The starting design was a 65-residue minibinder that lay with its first helix against a DUF86 domain-containing protein from Spirochaetaceae. No binder described here was made or assayed, and all structures and outcomes are computational predictions.

Target sequence: MHYNGVVQRKIAMLDDQLLQIEKHISSLSYEEFKDNWLLKSGAERALQVAVEIMIDIAERIIALNNAGPAESAAKAMEKLESLEIIKSAEPYRSMVKFRNIIVHEYEEIDPQIMWDLLQNRLDDFRAFRDELDQVK

Starting binder sequence: QPLTFKIDPNLSPEQNATNALAAAVLHYGPLSPKAQKKLKKLVKERGIKDEDSLKKLYEEVAAAQ

The binder's Leu21, Ala22, Ala23, Val25 and Leu26 covered a largely hydrophobic, helical patch built around the target's Phe98, Ile101, Ile113 and Leu117. At one edge, binder Gln15, Thr18 and Asn19 met an acidic target loop running from Glu105 to Asp110. Elsewhere, binder His27 hydrogen-bonded to target Asp116, and binder Pro30 rested against target Glu90, Arg93, Ser94 and Lys97. Each trial was built on and compared with the incumbent, the best design up to that point.

Trial 1 made the replacement P33D in the binder's second helix, where proline only grazed target Lys97. Predicted affinity was much higher, and the variant became the incumbent. Asp33 formed a salt bridge with Lys97, and binder Thr4 settled against target Gln112. Giving the lysine a negatively charged partner probably accounted for the gain.

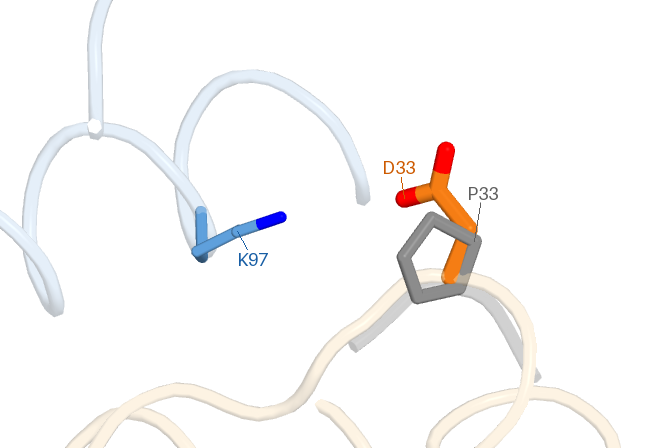
P33D beside target Lys97, with the old side chain gray, the new one orange and target residues blue. Dashes in these pictures mark polar contacts in a single prediction; the discussion ignores those that don't recur across predictions.

Trial 2 combined Q15Y+L31N. Binder Gln15 had hydrogen-bonded to the backbone of target Glu108, and the backbone of loop residue Leu31 to target Lys97. The pair came out far behind in the prediction and was dropped. No reliable binding arrangement emerged. Tyrosine may have been too bulky beside the acidic loop, or asparagine may have reshaped the binder's own loop.

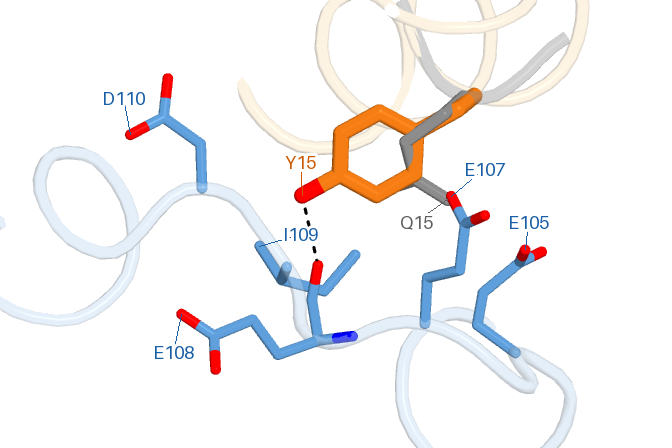
Q15Y with target Glu105 and Glu107 through Asp110.

In trial 3, T4V+L21F altered a binder loop threonine touching target Gln112 and a first-helix leucine lying on target Ile101. This was expected to be a much weaker binder, and it could not be placed with confidence. Valine is close to threonine in size, so crowding by the rigid phenylalanine ring seemed the likelier cause, though neither replacement was tried alone.

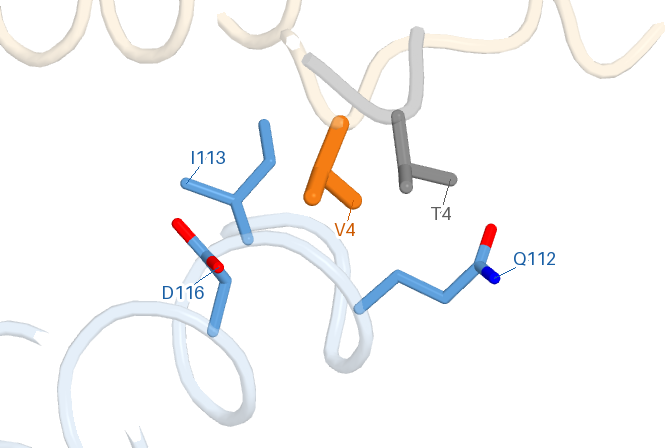
T4V near target Gln112, Ile113 and Asp116.

Trial 4, L21M+D33E, changed the same leucine together with the aspartate paired to target Lys97. It was predicted to diminish binding sharply. Met21 still met target Ile101, but Glu33 found no lasting partner. Binder Leu26 also lost its packing on target Arg121, while binder Gln15 picked up target Glu107. Negative charge alone was evidently insufficient at position 33, where the extra methylene may have misplaced the carboxylate; methionine could also have contributed.

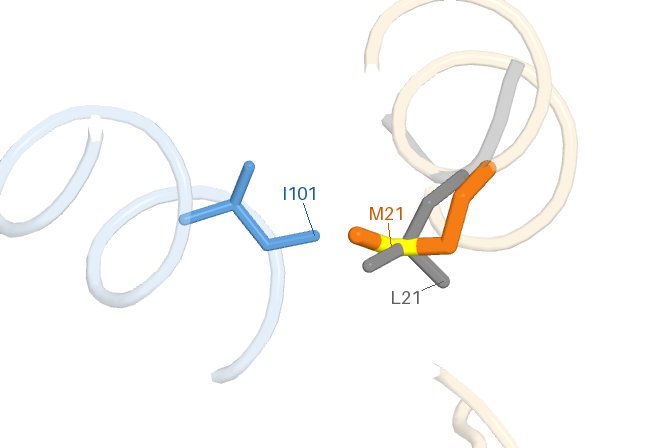
L21M next to target Ile101.

Trial 5 introduced S32N+D33Q at a binder loop serine that brushed target Lys97 and at the neighboring salt-bridging aspartate. Predicted affinity was lower. Asn32 remained a marginal contact and neutral Gln33 made no stable one, although binder Gln15 again reached target Glu107. Losing the salt bridge was the most plausible explanation.

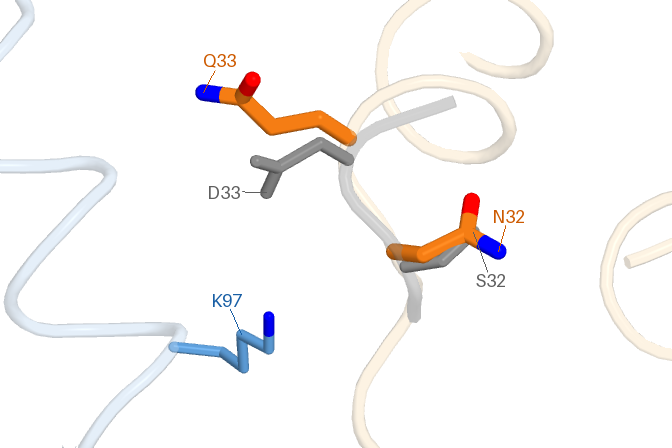
S32N+D33Q with target Lys97.

Trial 6 placed Q1W at the binder's N-terminus, where glutamine lay against target Asn120. This single replacement fell far behind in the prediction, leaving no trustworthy model of the complex. The large indole may have favored competing arrangements, but the contacts offered no clear explanation.

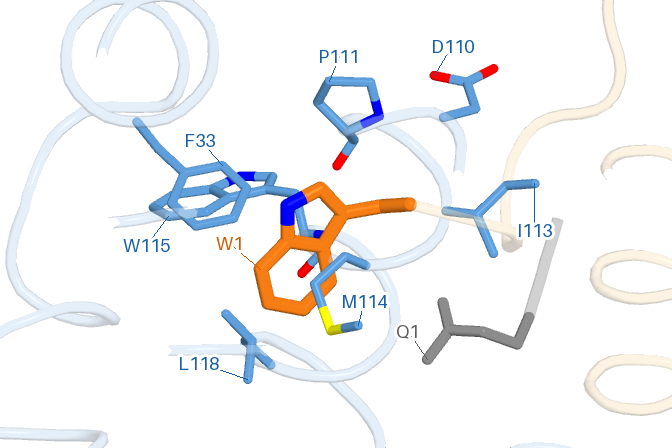
Q1W laid onto the earlier design's pose, with target residues including Asp110, Pro111, Met114 and Trp115.

Trial 7, T4M+S32A, replaced the binder threonine on target Gln112 and the serine at the fringe of target Lys97. Predicted affinity was essentially unchanged, and the incumbent stayed. Met4 lay against target Asp116 instead, and Ala32 still only skimmed Lys97. Neither hydroxyl appeared essential.

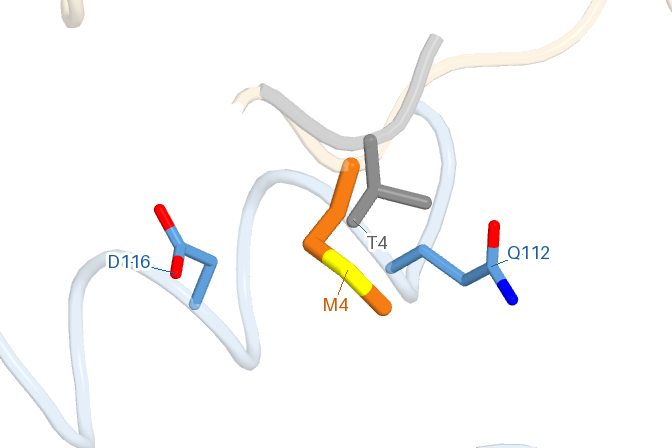
T4M with target Gln112 and Asp116.

In trial 8, Q15N+T18I changed two first-helix residues of the binder: the glutamine bonded to the backbone of target Glu108 and the threonine against target Glu105. The variant was expected to be a weaker binder. The shorter Asn15 hydrogen-bonded to target Glu107 instead, and Ile18 kept the Glu105 contact. Reduced reach or a nonpolar group beside a carboxylate could each have been the cost.

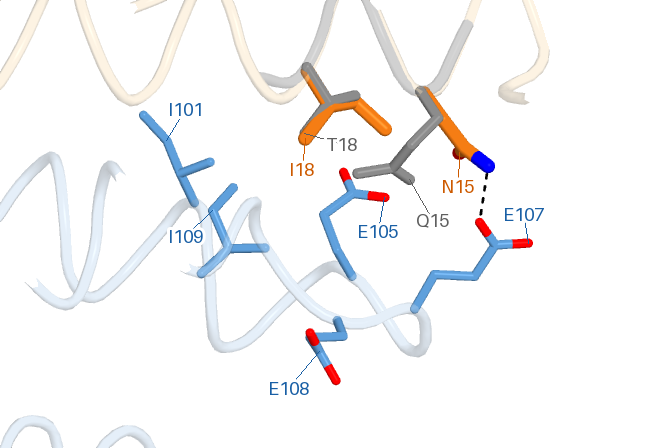
Q15N+T18I with target Ile101, Glu105, Glu107, Glu108 and Ile109.

Trial 9 applied A22L+L26I to the middle of the interface. Binder Ala22 sat against target Phe98 and Ile109, while Leu26 contacted target Phe98, Leu117 and Arg121 and bonded to the last through its backbone. Predicted affinity fell steeply, and the binder's placement became uncertain. Leucine may have overfilled the alanine's space, and β-branched isoleucine may have fitted poorly at position 26.

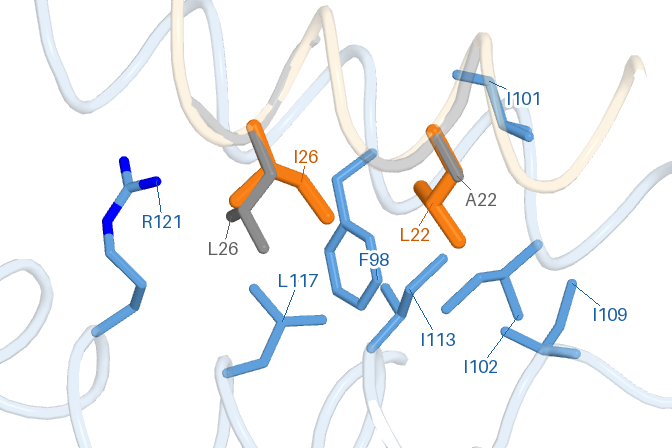
A22L+L26I among target residues including Phe98, Ile109, Leu117 and Arg121.

Trial 10 was N19W+P30H. Binder Asn19 had lain against target Asp110 and hydrogen-bonded to its backbone, and Pro30 had covered target Glu90, Arg93, Ser94 and Lys97. The pair was predicted to diminish binding greatly, with no credible complex. Both replacements put larger rings where compact residues had fitted, and either could have disturbed the seating.

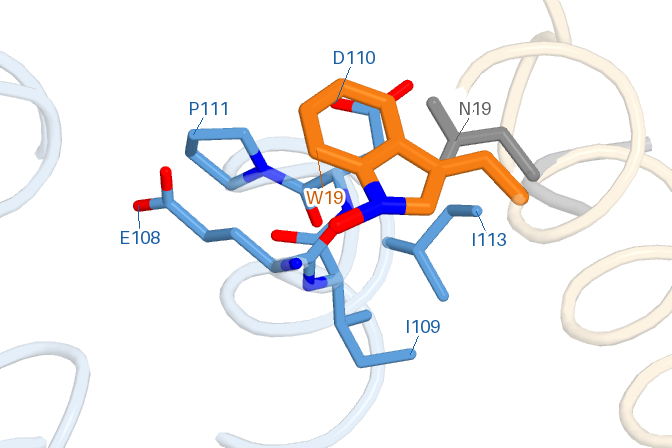
N19W beside target Glu108 through Pro111, and Ile113.

Trial 11 made A22H alone, at the binder alanine facing target Phe98 and Ile109. The variant came out far behind in the prediction and had no dependable binding pose. Together with the earlier leucine variant, this suggested that the hydrophobic space there was too tight for a large side chain.

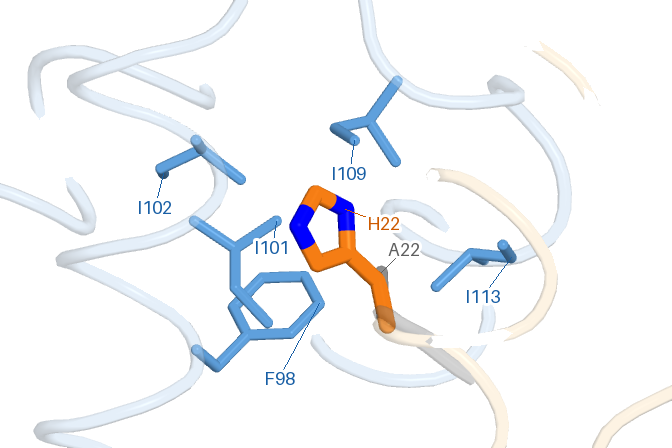
A22H laid onto the earlier design's pose, with target Phe98, Ile101, Ile102, Ile109 and Ile113.

Trial 12 returned to the binder glutamine touching target Asn120, with Q1D. The variant was about level with the incumbent in the prediction and was not adopted. Asp1 made no persistent contact, binder Thr4 left target Gln112, and binder Gln15 gained target Glu107. The glutamine's contact thus seemed dispensable, implying that the earlier tryptophan had introduced a problem of its own.

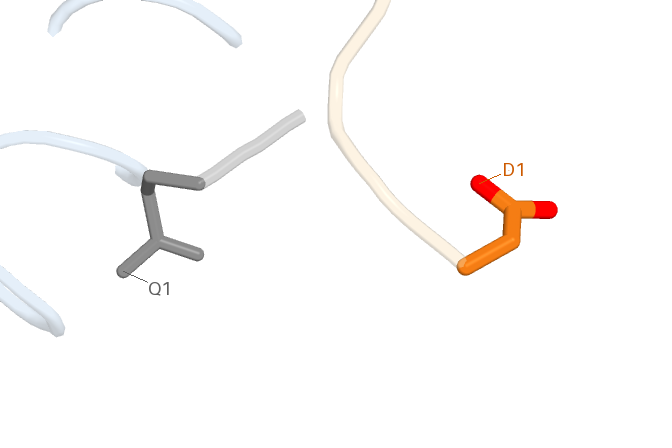
Q1D, with the old binder laid onto the new pose and no target residue near enough to be drawn.

In trial 13, L21F+L26H replaced the binder leucine on target Ile101 and the one against target Phe98, Leu117 and Arg121. A much weaker binder was expected, and no convincing pose was found. Both variants containing Phe21 had now fared this way, but a polar imidazole at the hydrophobic position 26 was an equally plausible cause.

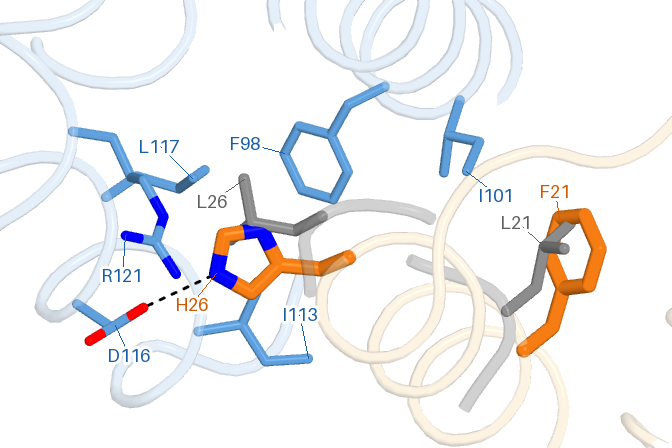
L21F+L26H with target residues including Phe98, Ile101, Leu117 and Arg121.

Trial 14, L3E+E51D, changed residues in the binder's N-terminal loop and third helix, neither in regular contact with the target. It was predicted to boost binding and became the incumbent. Glu3 just reached target Gln112, and Asp51 stayed out of the interface. Binder Val25 gained target Phe98, while binder Gln1 and Thr4 lost their contacts. These shifts did not clearly explain the gain or assign it to either replacement.

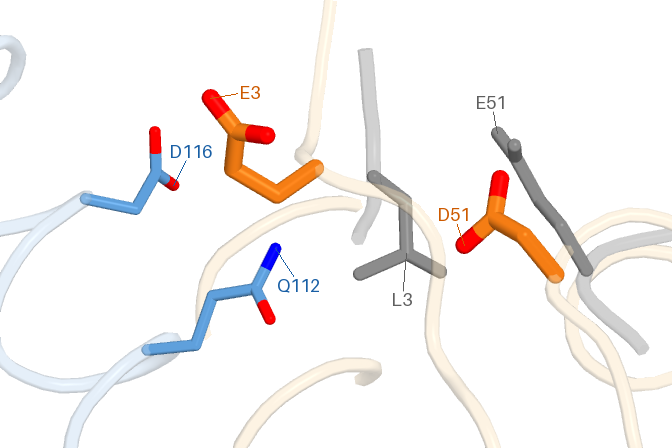
L3E+E51D, with target Gln112 and Asp116 drawn.

Trial 15 paired Q1S+N19Q. Binder Gln1 was by then free of the target, whereas Asn19 bonded to the backbone of target Asp110 and lay against Asp110 and Ile113. Predicted affinity was far lower. Ser1 grazed target Gln112, and Gln19 bonded to the backbones of target Glu108 and Asp110 while packing against Ile109 and Asp110. However, binder Gln15 lost its Glu108 bond, and Ala22 lost target Ile109 and Ile113. The longer amide may have gained its contacts by displacing its neighbors.

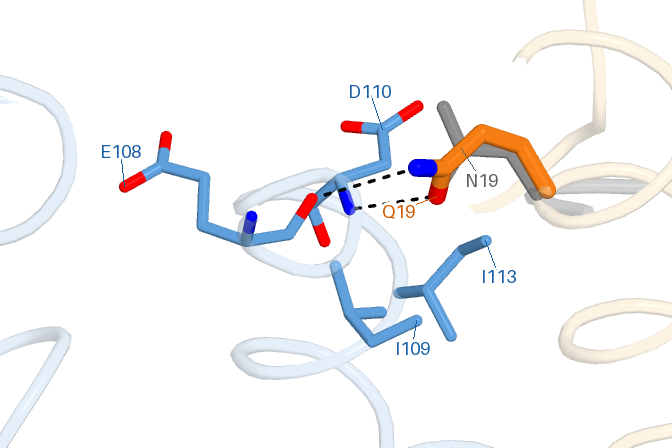
N19Q with target Glu108, Ile109, Asp110 and Ile113.

Trial 16, E3L+A23F, restored leucine where the binder's glutamate brushed target Gln112 and enlarged the first-helix alanine on target Ile113. It came out ahead in the prediction and became the incumbent. Leu3 now lay against target Gln112, Ile113 and Asp116, and Phe23 against Ile113. Binder Gln15 switched its hydrogen bond from target Glu108 to Glu107, and the Val25 backbone bonded to target Ser94. Binder Ala22 and Leu26 gave up packing on target Ile113 and Arg121, respectively. The two hydrophobic side chains may have covered Ile113 better together, though their contributions were not separated.

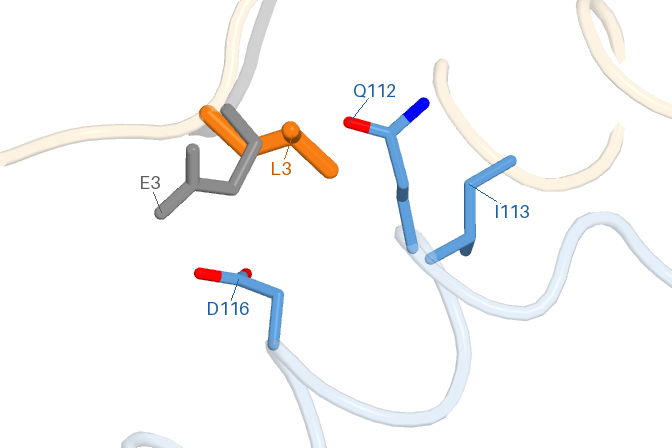
E3L with target Gln112, Ile113 and Asp116.

Trial 17 introduced F23L+V25F. Binder Phe23 had covered target Ile113, and Val25 had nestled among target Ser94, Lys97, Phe98 and Ile101, with a backbone bond to Ser94. The pair was expected to be a far weaker binder and yielded no well-defined complex. Since even alanine had been tolerated at position 23, crowding by Phe25 was the likelier reason.

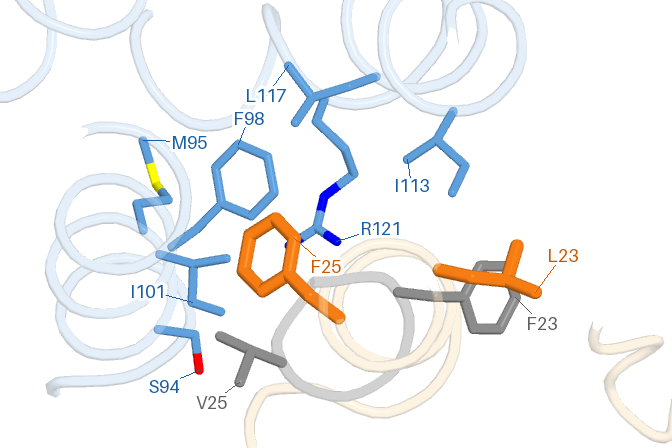
F23L+V25F with target residues including Ser94, Phe98, Ile101 and Ile113.

The best design overall came from trial 16 and carried A23F+P33D+E51D relative to the start. Its interface was modelled with confidence, and its predicted affinity was much higher than that of the starting design.

Final binder sequence: QPLTFKIDPNLSPEQNATNALAFAVLHYGPLSDKAQKKLKKLVKERGIKDDDSLKKLYEEVAAAQ

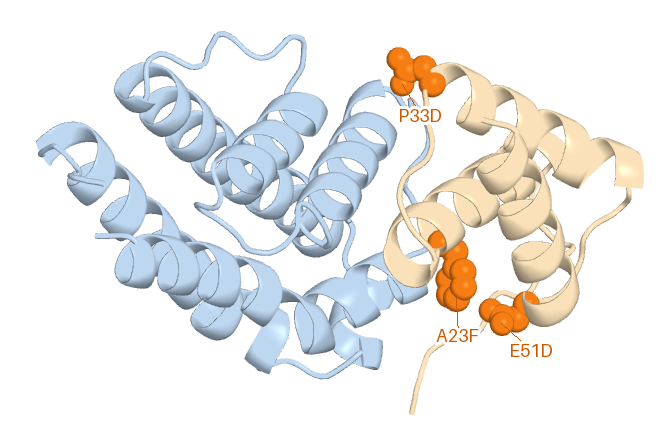
The final complex, with the target pale blue, the binder pale orange and side chains differing from the start as orange spheres.

For this target, the predictions favored a closely fitted hydrophobic helix face: a small residue at binder position 22 against target Phe98 and Ile109, compact valine at 25, and leucines at 21 and 26 over target Ile101 and Leu117, respectively. Near target Ile113 there was room for more, with binder Phe23 and Leu3 favored as a pair. The rim called for polar side chains of suitable length, above all binder Asp33 opposite target Lys97, along with Asn19 and Gln15 at the acidic loop. Binder Thr18 and Pro30 were best retained, and His27, bonded to target Asp116, was never varied. The predictions argued against histidine at binder position 22 and tryptophan at 1. On the less direct evidence of paired replacements, they also disfavored rings at 15, 19, 21, 25 and 26, and longer side chains at 19 and 33, even with the same functional group.